Designing a minibinder against a putative DNA-binding domain

The surface covered by the binder runs along an exposed strand of the target and spreads onto the N-terminal segment, neighbouring loops and parts of nearby helices. The target is a putative DNA-binding domain-containing protein from Cyclobacteriaceae, and the sequence used may be a single domain of it.

Target sequence: MFLPIKNDDFIKELLKKEEGQTLDFKKTISDCYKIAKTLVAFANTSGGVIAIGISDQKKITGVDPEEEIFMIEKASREYCHPQIAYSIEVYEIDYLEEEQLDEEISIVLITVPKAQFKHYLKEKSGKLISYIRDKDESLPEINPS

Starting binder, 76 residues: QIQKLLERIKSRLPNILFIFPDDVDKDDPEEVGEIFYEILFLDDNVQEFFGNLSEEVKEELKKIKEEYEEIIKKLQ

Backbone model:
């Protein structure tokens, strides 16, 4: 059980940032295999944060934290080899842009550290492919392993 | 002792849940400490995404980082 954070100033500053080498925005995690590419890419390159509950247009849409956390745990356990280490923060937002929200909404920040050892995406075939982060994209690494 | 440093981190960062790979021995302070170090200290840019860090907490984390690095250096 996590203890949510209320810090509207921090969230306002986060929304000013652009996706890139160490930051990825996601509205929700719907595909464990796909997000595992980003988990591996962050771990292999410079680390990074996935902010879940924020759209591509930088709108806070919110998520159910337990559902998103489950998807991240599943992605790491099933598709990352070895599994990644990471941390979780849950933020609750009551006001946005001078308007009180009808319901409190939550976003989840997943922090993935740069790992000391290379990680791989385990493809559904069982093949292991390294991913790296290049700007705002998570791409397979061209070098053979 | 690494265990005491880990407890200081947890007490200052109660809103952060740290998730370890299944093969990490959670009773081994050295294995656990390496994960905390990677998440909190290895890359200064990542610390900017923790929304619960006052300047006082940041100063204490800097001290913890230095103490941890000294302990690890002596173990080598």
């Amino acid at each position: 059980m996590f203890l949510p954070i209320k810090n509207d100033d921090f969230i306002k500053e986060l929304l000013k940032k652009e996706e890139g080498q160490t930051l990825d925005f996601k509205k929700t995690i719907s595909d464990c295999y796909k997000i595992a590419k980003t988990l591996v890419a962050f771990a292999n390159t410079s680390g990074g944060v996935i902010a879940i509950g924020i759209s591509d247009q930088k709108k806070i849409t919110g998520v159910d934290p337990e559902e998103e956390i489950f998807m991240i745990e599943k992605a790491s356990r099933e598709y990352c080899h070895p599994q990644i280490a990471y941390s979780i923060e849950v933020y609750e937002i009551d006001y946005l842009e001078e308007e009180q929200l009808d319901e409190e909404i939550s976003i989840v920040l997943i922090t993935v550290p740069k790992a000391q050892f290379k990680h791989y995406l385990k493809e559904k075939s069982g093949k292991l492919i390294s991913y790296i982060r290049d700007k705002d994209e998570s791409l397979p690494e061209i070098n053979p392993s | 002792q690494i265990q005491k440093l880990l407890e200081r981190i947890k007490s200052r960062l109660p809103n952060i849940l740290f998730i370890f790979p299944d093969d990490v021995d959670k009773d081994d302070p050295e294995e656990v400490g390496e994960i905390f170090y990677e998440i909190l200290f290895l890359d200064d840019n990542v610390q900017e995404f923790f929304g619960n860090l006052s300047e006082e907490v940041k100063e204490e984390l800097k001290k913890i980082k230095e103490e941890y690095e000294e302990i690890i250096k002596k173990l080598q």

All structures here are computed, and every change in binding reflects a model's assessment of the interface rather than a measurement. Each design mutates the parent sequence, meaning the best binder so far, and is compared with it.

Design 1. The Leu17Trp variant is predicted to bind about as tightly as the parent sequence. Binder position 17 lies in the strand that pairs with the target through backbone hydrogen bonding to Ile88. Tryptophan keeps this pairing, rests against Ile88 as leucine does, and also reaches target Met1. The extra bulk fits but brings no evident benefit, so leucine stays.

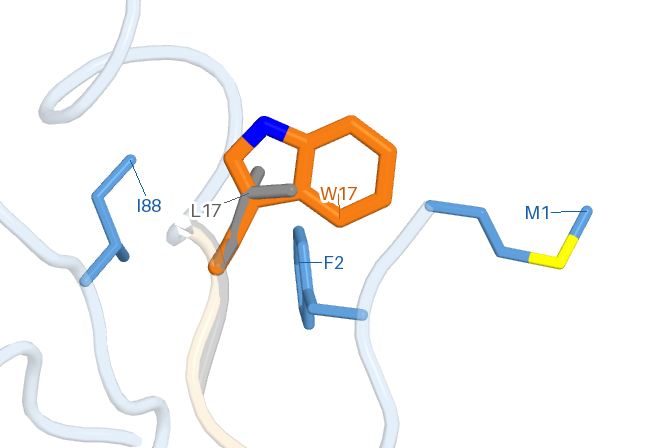
Leu17Trp beside target Met1, Phe2 and Ile88, with the old side chain in gray, the new one in orange and target residues in blue. Each close-up shows one of several predicted models, with close polar atoms joined by dashes; the text follows the consensus of the predictions, so the two can differ.

Design 2. After Phe49Asp, the binder is expected to lose affinity. The phenylalanine, in a binder loop, nestles among target Leu14, Lys17, Leu23 and Val49. Aspartate touches only Val49, and the salt bridge from binder Glu48 to target Lys17 disappears. A short, charged side chain is probably a poor match for this largely hydrophobic patch.

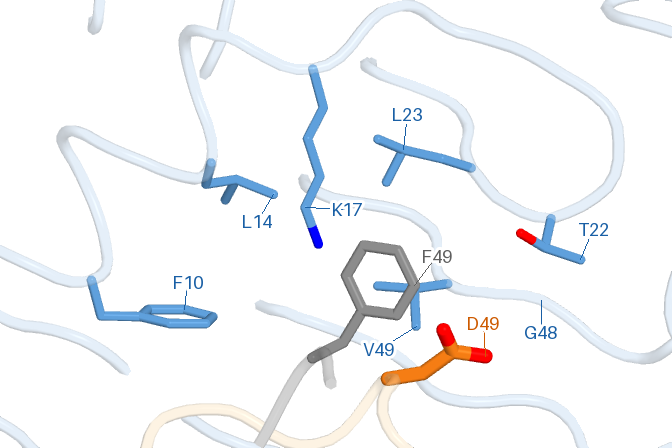
Phe49Asp with target residues including Leu14, Lys17, Leu23 and Val49.

Design 3. In the model, Asn15Asp seems not to matter for binding. This binder loop asparagine lies against target Leu3 and Ile5 and hydrogen bonds to the Leu3 backbone. Aspartate retains only the Ile5 contact, which suggests that the lost interactions contribute little. The parent sequence is unchanged.

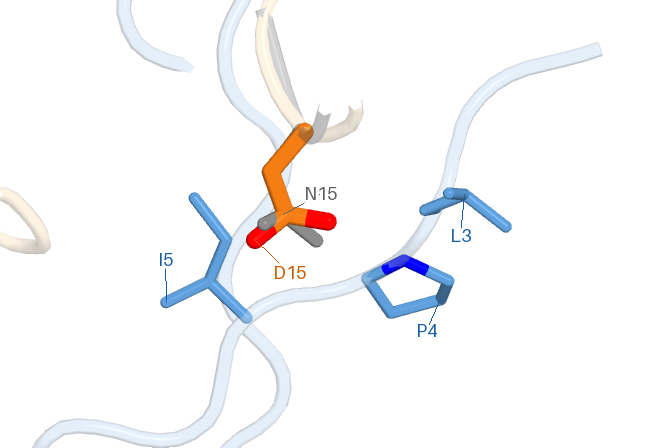
Asn15Asp next to target Leu3, Pro4 and Ile5.

Design 4. With Leu17Tyr, predicted binding improves. Tyrosine preserves the backbone pairing with target Ile88, but its side chain trades Ile88 for target Phe2 and hydrogen bonds to the Leu3 backbone. Binder Asn15 also gains a hydrogen bond to the backbone of target Pro4. Since tryptophan gave no advantage, the likely benefit is a ring with a well-placed hydroxyl that secures the target's N-terminal segment. This design becomes the parent sequence.

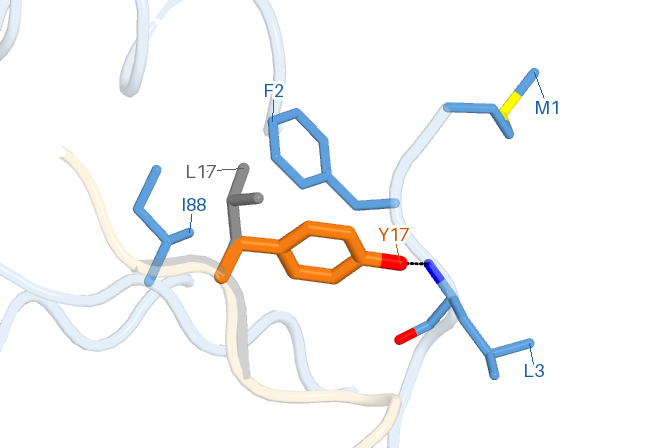
Leu17Tyr with target Met1, Phe2, Leu3 and Ile88.

Design 5. For Val46Gly, the model expects binding to rise. The valine, in a binder loop, only grazes target Thr111, and glycine makes no lasting contact. The changes appear elsewhere: binder Glu34 settles against target Gln116, binder Ile39 against Thr111 and binder Leu42 against Thr22, while binder Glu38 loses its hydrogen bond to Gln116. Glycine's backbone freedom may let the loop and adjoining helix seat better. The parent sequence now carries Leu17Tyr+Val46Gly.

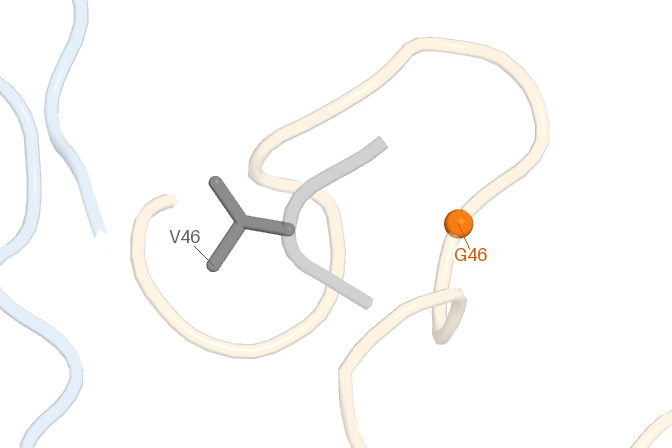
Val46Gly, with the old binder laid onto the new pose and no target residue near enough to draw.

Design 6. According to the prediction, Phe50Ala makes the binder much worse at holding the target. The loop phenylalanine leans on target Glu89, whereas alanine has no steady partner. Binder Phe49 also loses target Leu14 and Lys17, and binder Leu42 loses target Thr22. The ring therefore seems to brace the surrounding loop as well as touching the target.

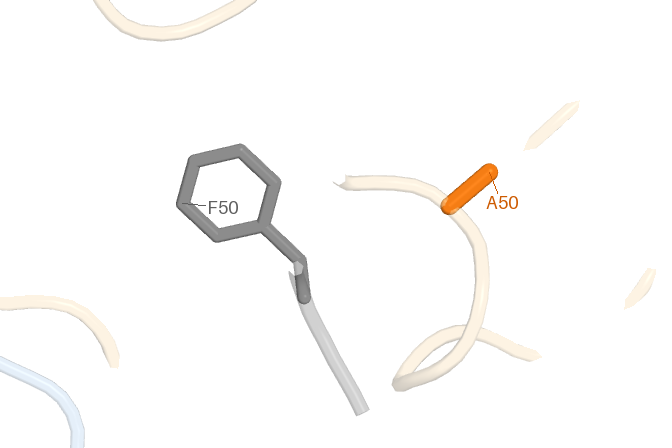
Phe50Ala, with the old binder superposed on the new pose and no target residue close enough to show.

Design 7. The complex with the Asn15Arg variant is computed to be about as tight as that of the parent sequence. Arginine keeps the contacts with target Leu3 and Ile5 and the hydrogen bond to the Pro4 backbone, but drops the bond to Leu3. Together with aspartate, it suggests that this position tolerates either charge. Asparagine remains.

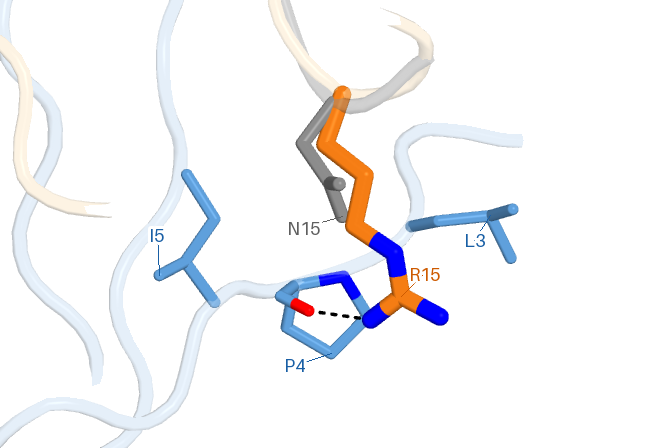
Asn15Arg alongside target Leu3, Pro4 and Ile5.

Design 8. After Ile16Thr, predicted affinity stays level with the parent sequence. Just before the binder strand, isoleucine lies against target Glu89. Threonine keeps that contact and adds a hydrogen bond to the glutamate. Such a bond competes with water, which may explain the lack of gain, and the mutation is not carried forward.

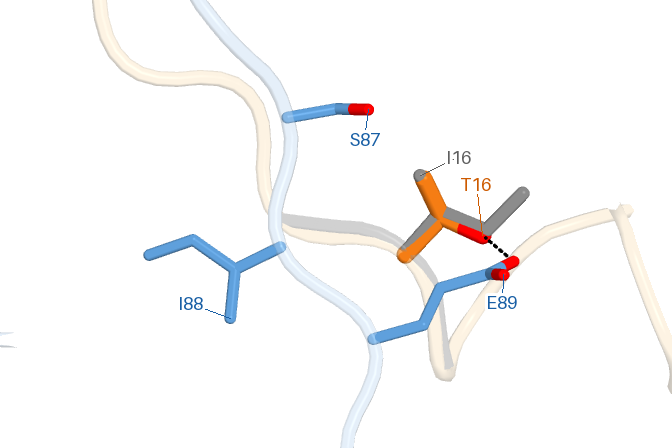
Ile16Thr near target Ser87, Ile88 and Glu89.

Design 9. Leu6Ile appears to make no difference to modelled binding. The position is in the binder's first helix, and neither side chain makes steady contact with the target. A conservative swap away from the interface has little to alter, and leucine is kept.

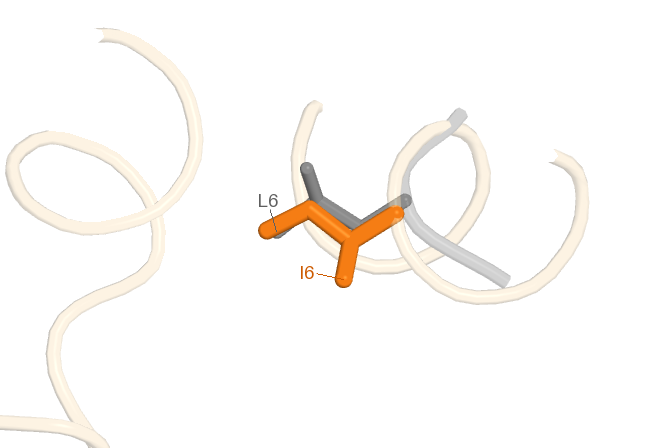
Leu6Ile, with no target residue within drawing range.

Design 10. If Ile19Tyr is made, binding is predicted to be far poorer. This binder strand isoleucine pairs with the backbone of target Tyr86 and fits against Tyr86 and Ile88. Tyrosine keeps its contacts with Tyr86 but leaves Ile88 for target Glu73, and binder Asp22 loses its salt bridge to target Arg77. The ring is probably too large for the space and disturbs the next loop.

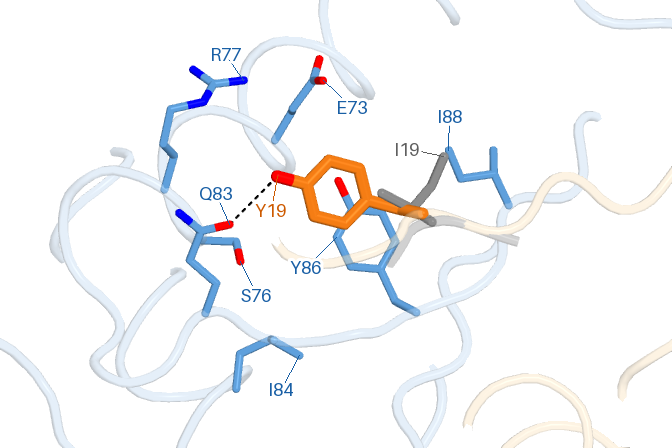
Ile19Tyr among target residues including Glu73, Arg77, Tyr86 and Ile88.

Design 11. For Leu42Gly, the model expects binding to hold. The binder loop leucine covers target Thr22, Gly47 and Gly48. Glycine gives up all of this, while binder Glu38 loses target Pro113 and binder Ile39 loses target Thr111. The contacts do not explain why these losses cost so little. The parent sequence keeps leucine.

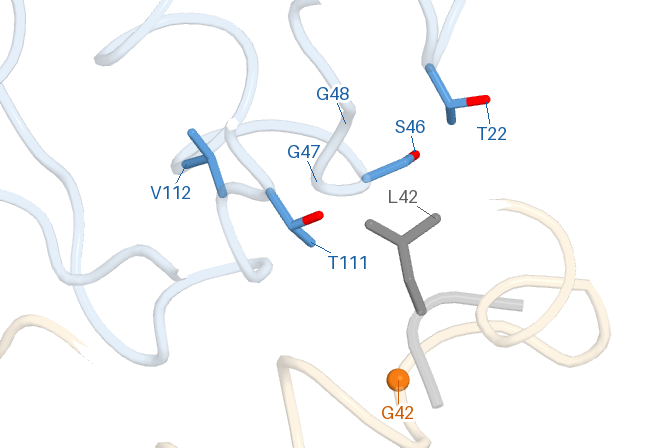
Leu42Gly with target residues including Thr22, Gly47 and Gly48.

Design 12. The prediction is that Ile39Val weakens the binder's grip. From the binder's second helix, isoleucine spans target Tyr86, Ser87, Thr111 and Pro113. Valine, one carbon smaller, reaches only Thr111 and Pro113, and binder Leu42 slips away from target Thr22. Isoleucine's extra length appears necessary to fill this space.

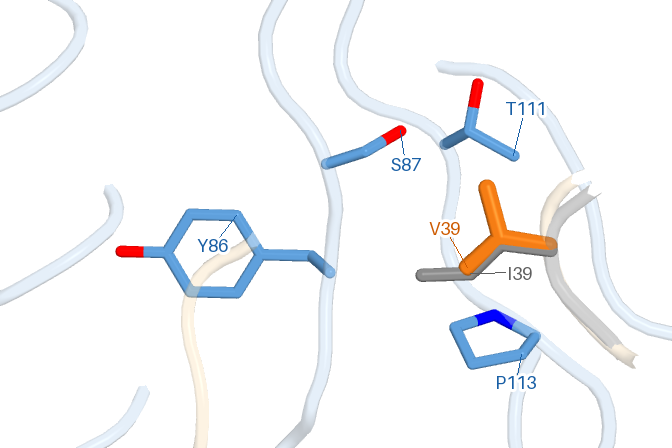
Ile39Val facing target Tyr86, Ser87, Thr111 and Pro113.

Design 13. The Phe18Leu variant is predicted to bind far less tightly than the parent sequence. Phenylalanine sits in the middle of the binder strand, against target Ser87. With leucine the model cannot place the binder reliably, so new contacts cannot be read. The ring may support the strand, but its modest target contact does not explain so large a loss.

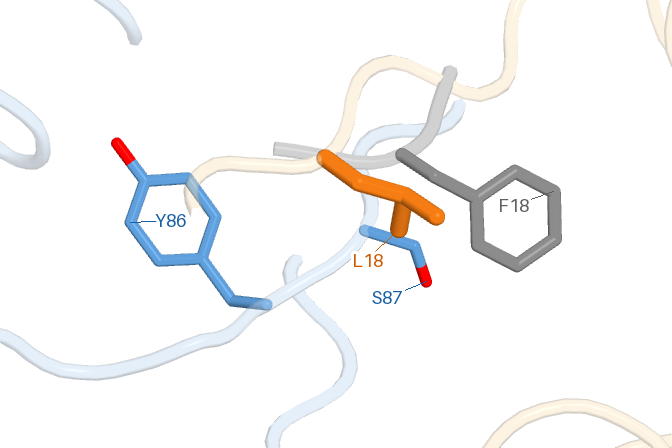
Phe18Leu beside target Tyr86 and Ser87.

Design 14. After Phe49Ser, a large loss of affinity is expected. Serine abandons the patch around target Leu14, Leu23 and Val49, hydrogen bonding instead to target Thr111 and, through its backbone, Tyr91. Binder Asn52 gains target Asn7, but binder Glu34, Ile39 and Leu42 lose packing against target Gln116, Thr111 and Thr22, respectively. As with aspartate, a small polar group apparently cannot replace the hydrophobic ring.

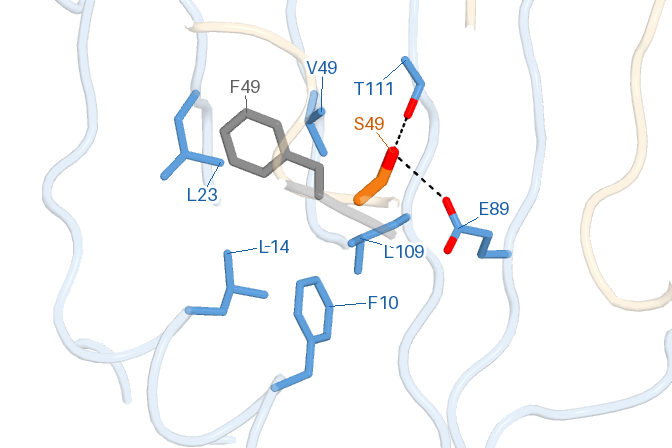
Phe49Ser with target residues including Leu14, Leu23, Val49 and Thr111.

Design 15. Leu42Tyr seems to hurt modelled binding badly. Tyrosine leaves leucine's site at target Thr22, Gly47 and Gly48 for Thr111 and Pro113. Binder Phe50 gains target Phe10 and Val49, but binder Ile39 loses target Ser87 and Thr111, and binder Glu34 no longer rests on target Gln116. Because glycine is tolerated here, the likely problem is a bulky ring crowding Ile39.

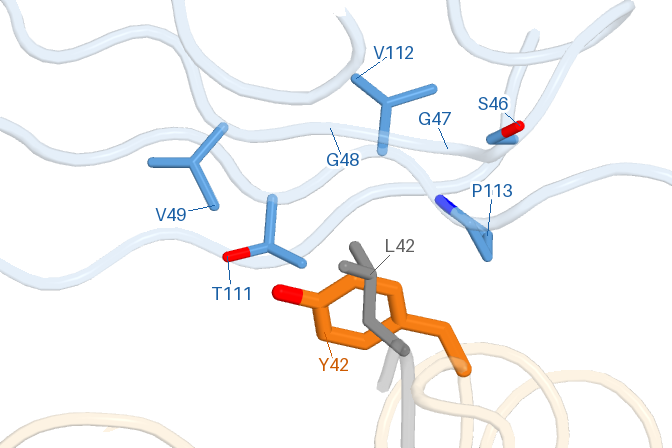
Leu42Tyr with target residues including Gly47, Gly48, Thr111 and Pro113.

Design 16. With Pro14Ile, the computed binding is much poorer. This binder loop proline only brushes target Leu3, and the isoleucine variant yields no trustworthy arrangement of the complex. Contacts offer little explanation, though proline's rigidity may shape the approach to the binder strand.

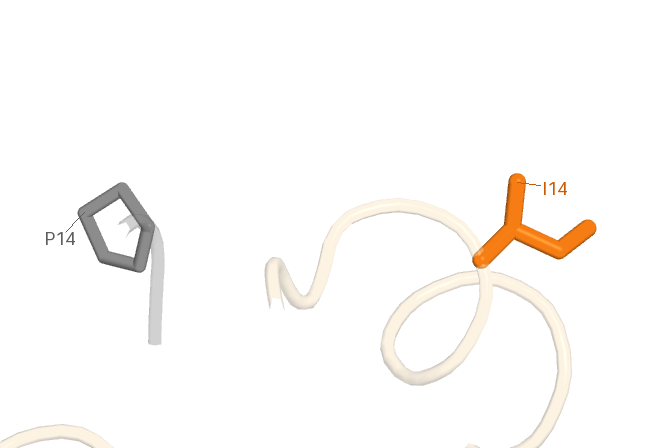
Pro14Ile, with the variant laid onto the earlier design's pose and no target residue near enough to draw.

The best design overall is Leu17Tyr+Val46Gly. It is predicted to bind far better than the starting binder, and the model is confident in its interface.

Final binder: QIQKLLERIKSRLPNIYFIFPDDVDKDDPEEVGEIFYEILFLDDNGQEFFGNLSEEVKEELKKIKEEYEEIIKKLQ

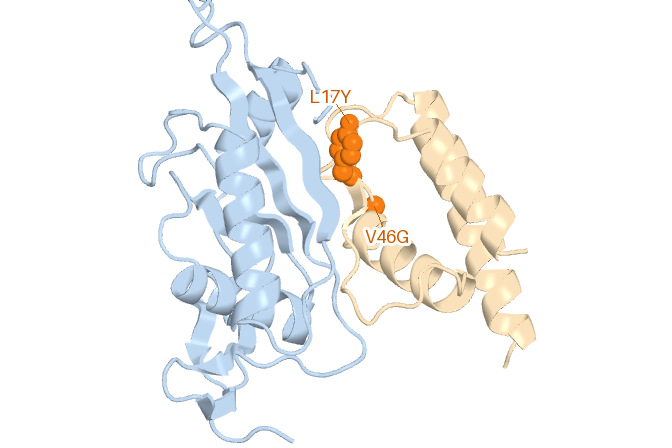
The whole final complex, with the target pale blue, the binder pale orange and the positions of Leu17Tyr+Val46Gly as orange spheres.

Against this target, the predictions favor a binder strand paired with target Tyr86 and Ile88. On the binder, that means tyrosine at 17 to engage the target's N-terminal segment, an aromatic ring at 18 and a compact hydrophobic isoleucine at 19, with Pro14 preserved upstream and Asp22 within reach of target Arg77. They also favor a second anchoring region: binder Ile39 spanning target Ser87 to Pro113, Phe49 in the patch at target Leu14, Leu23 and Val49, Phe50 beside it, and glycine at 46. Binder positions 6, 15 and 16 accept the substitutions tried. The changes to avoid are tyrosine's bulk at 19 or 42, small polar residues at 49, and smaller side chains at 18, 39 or 50.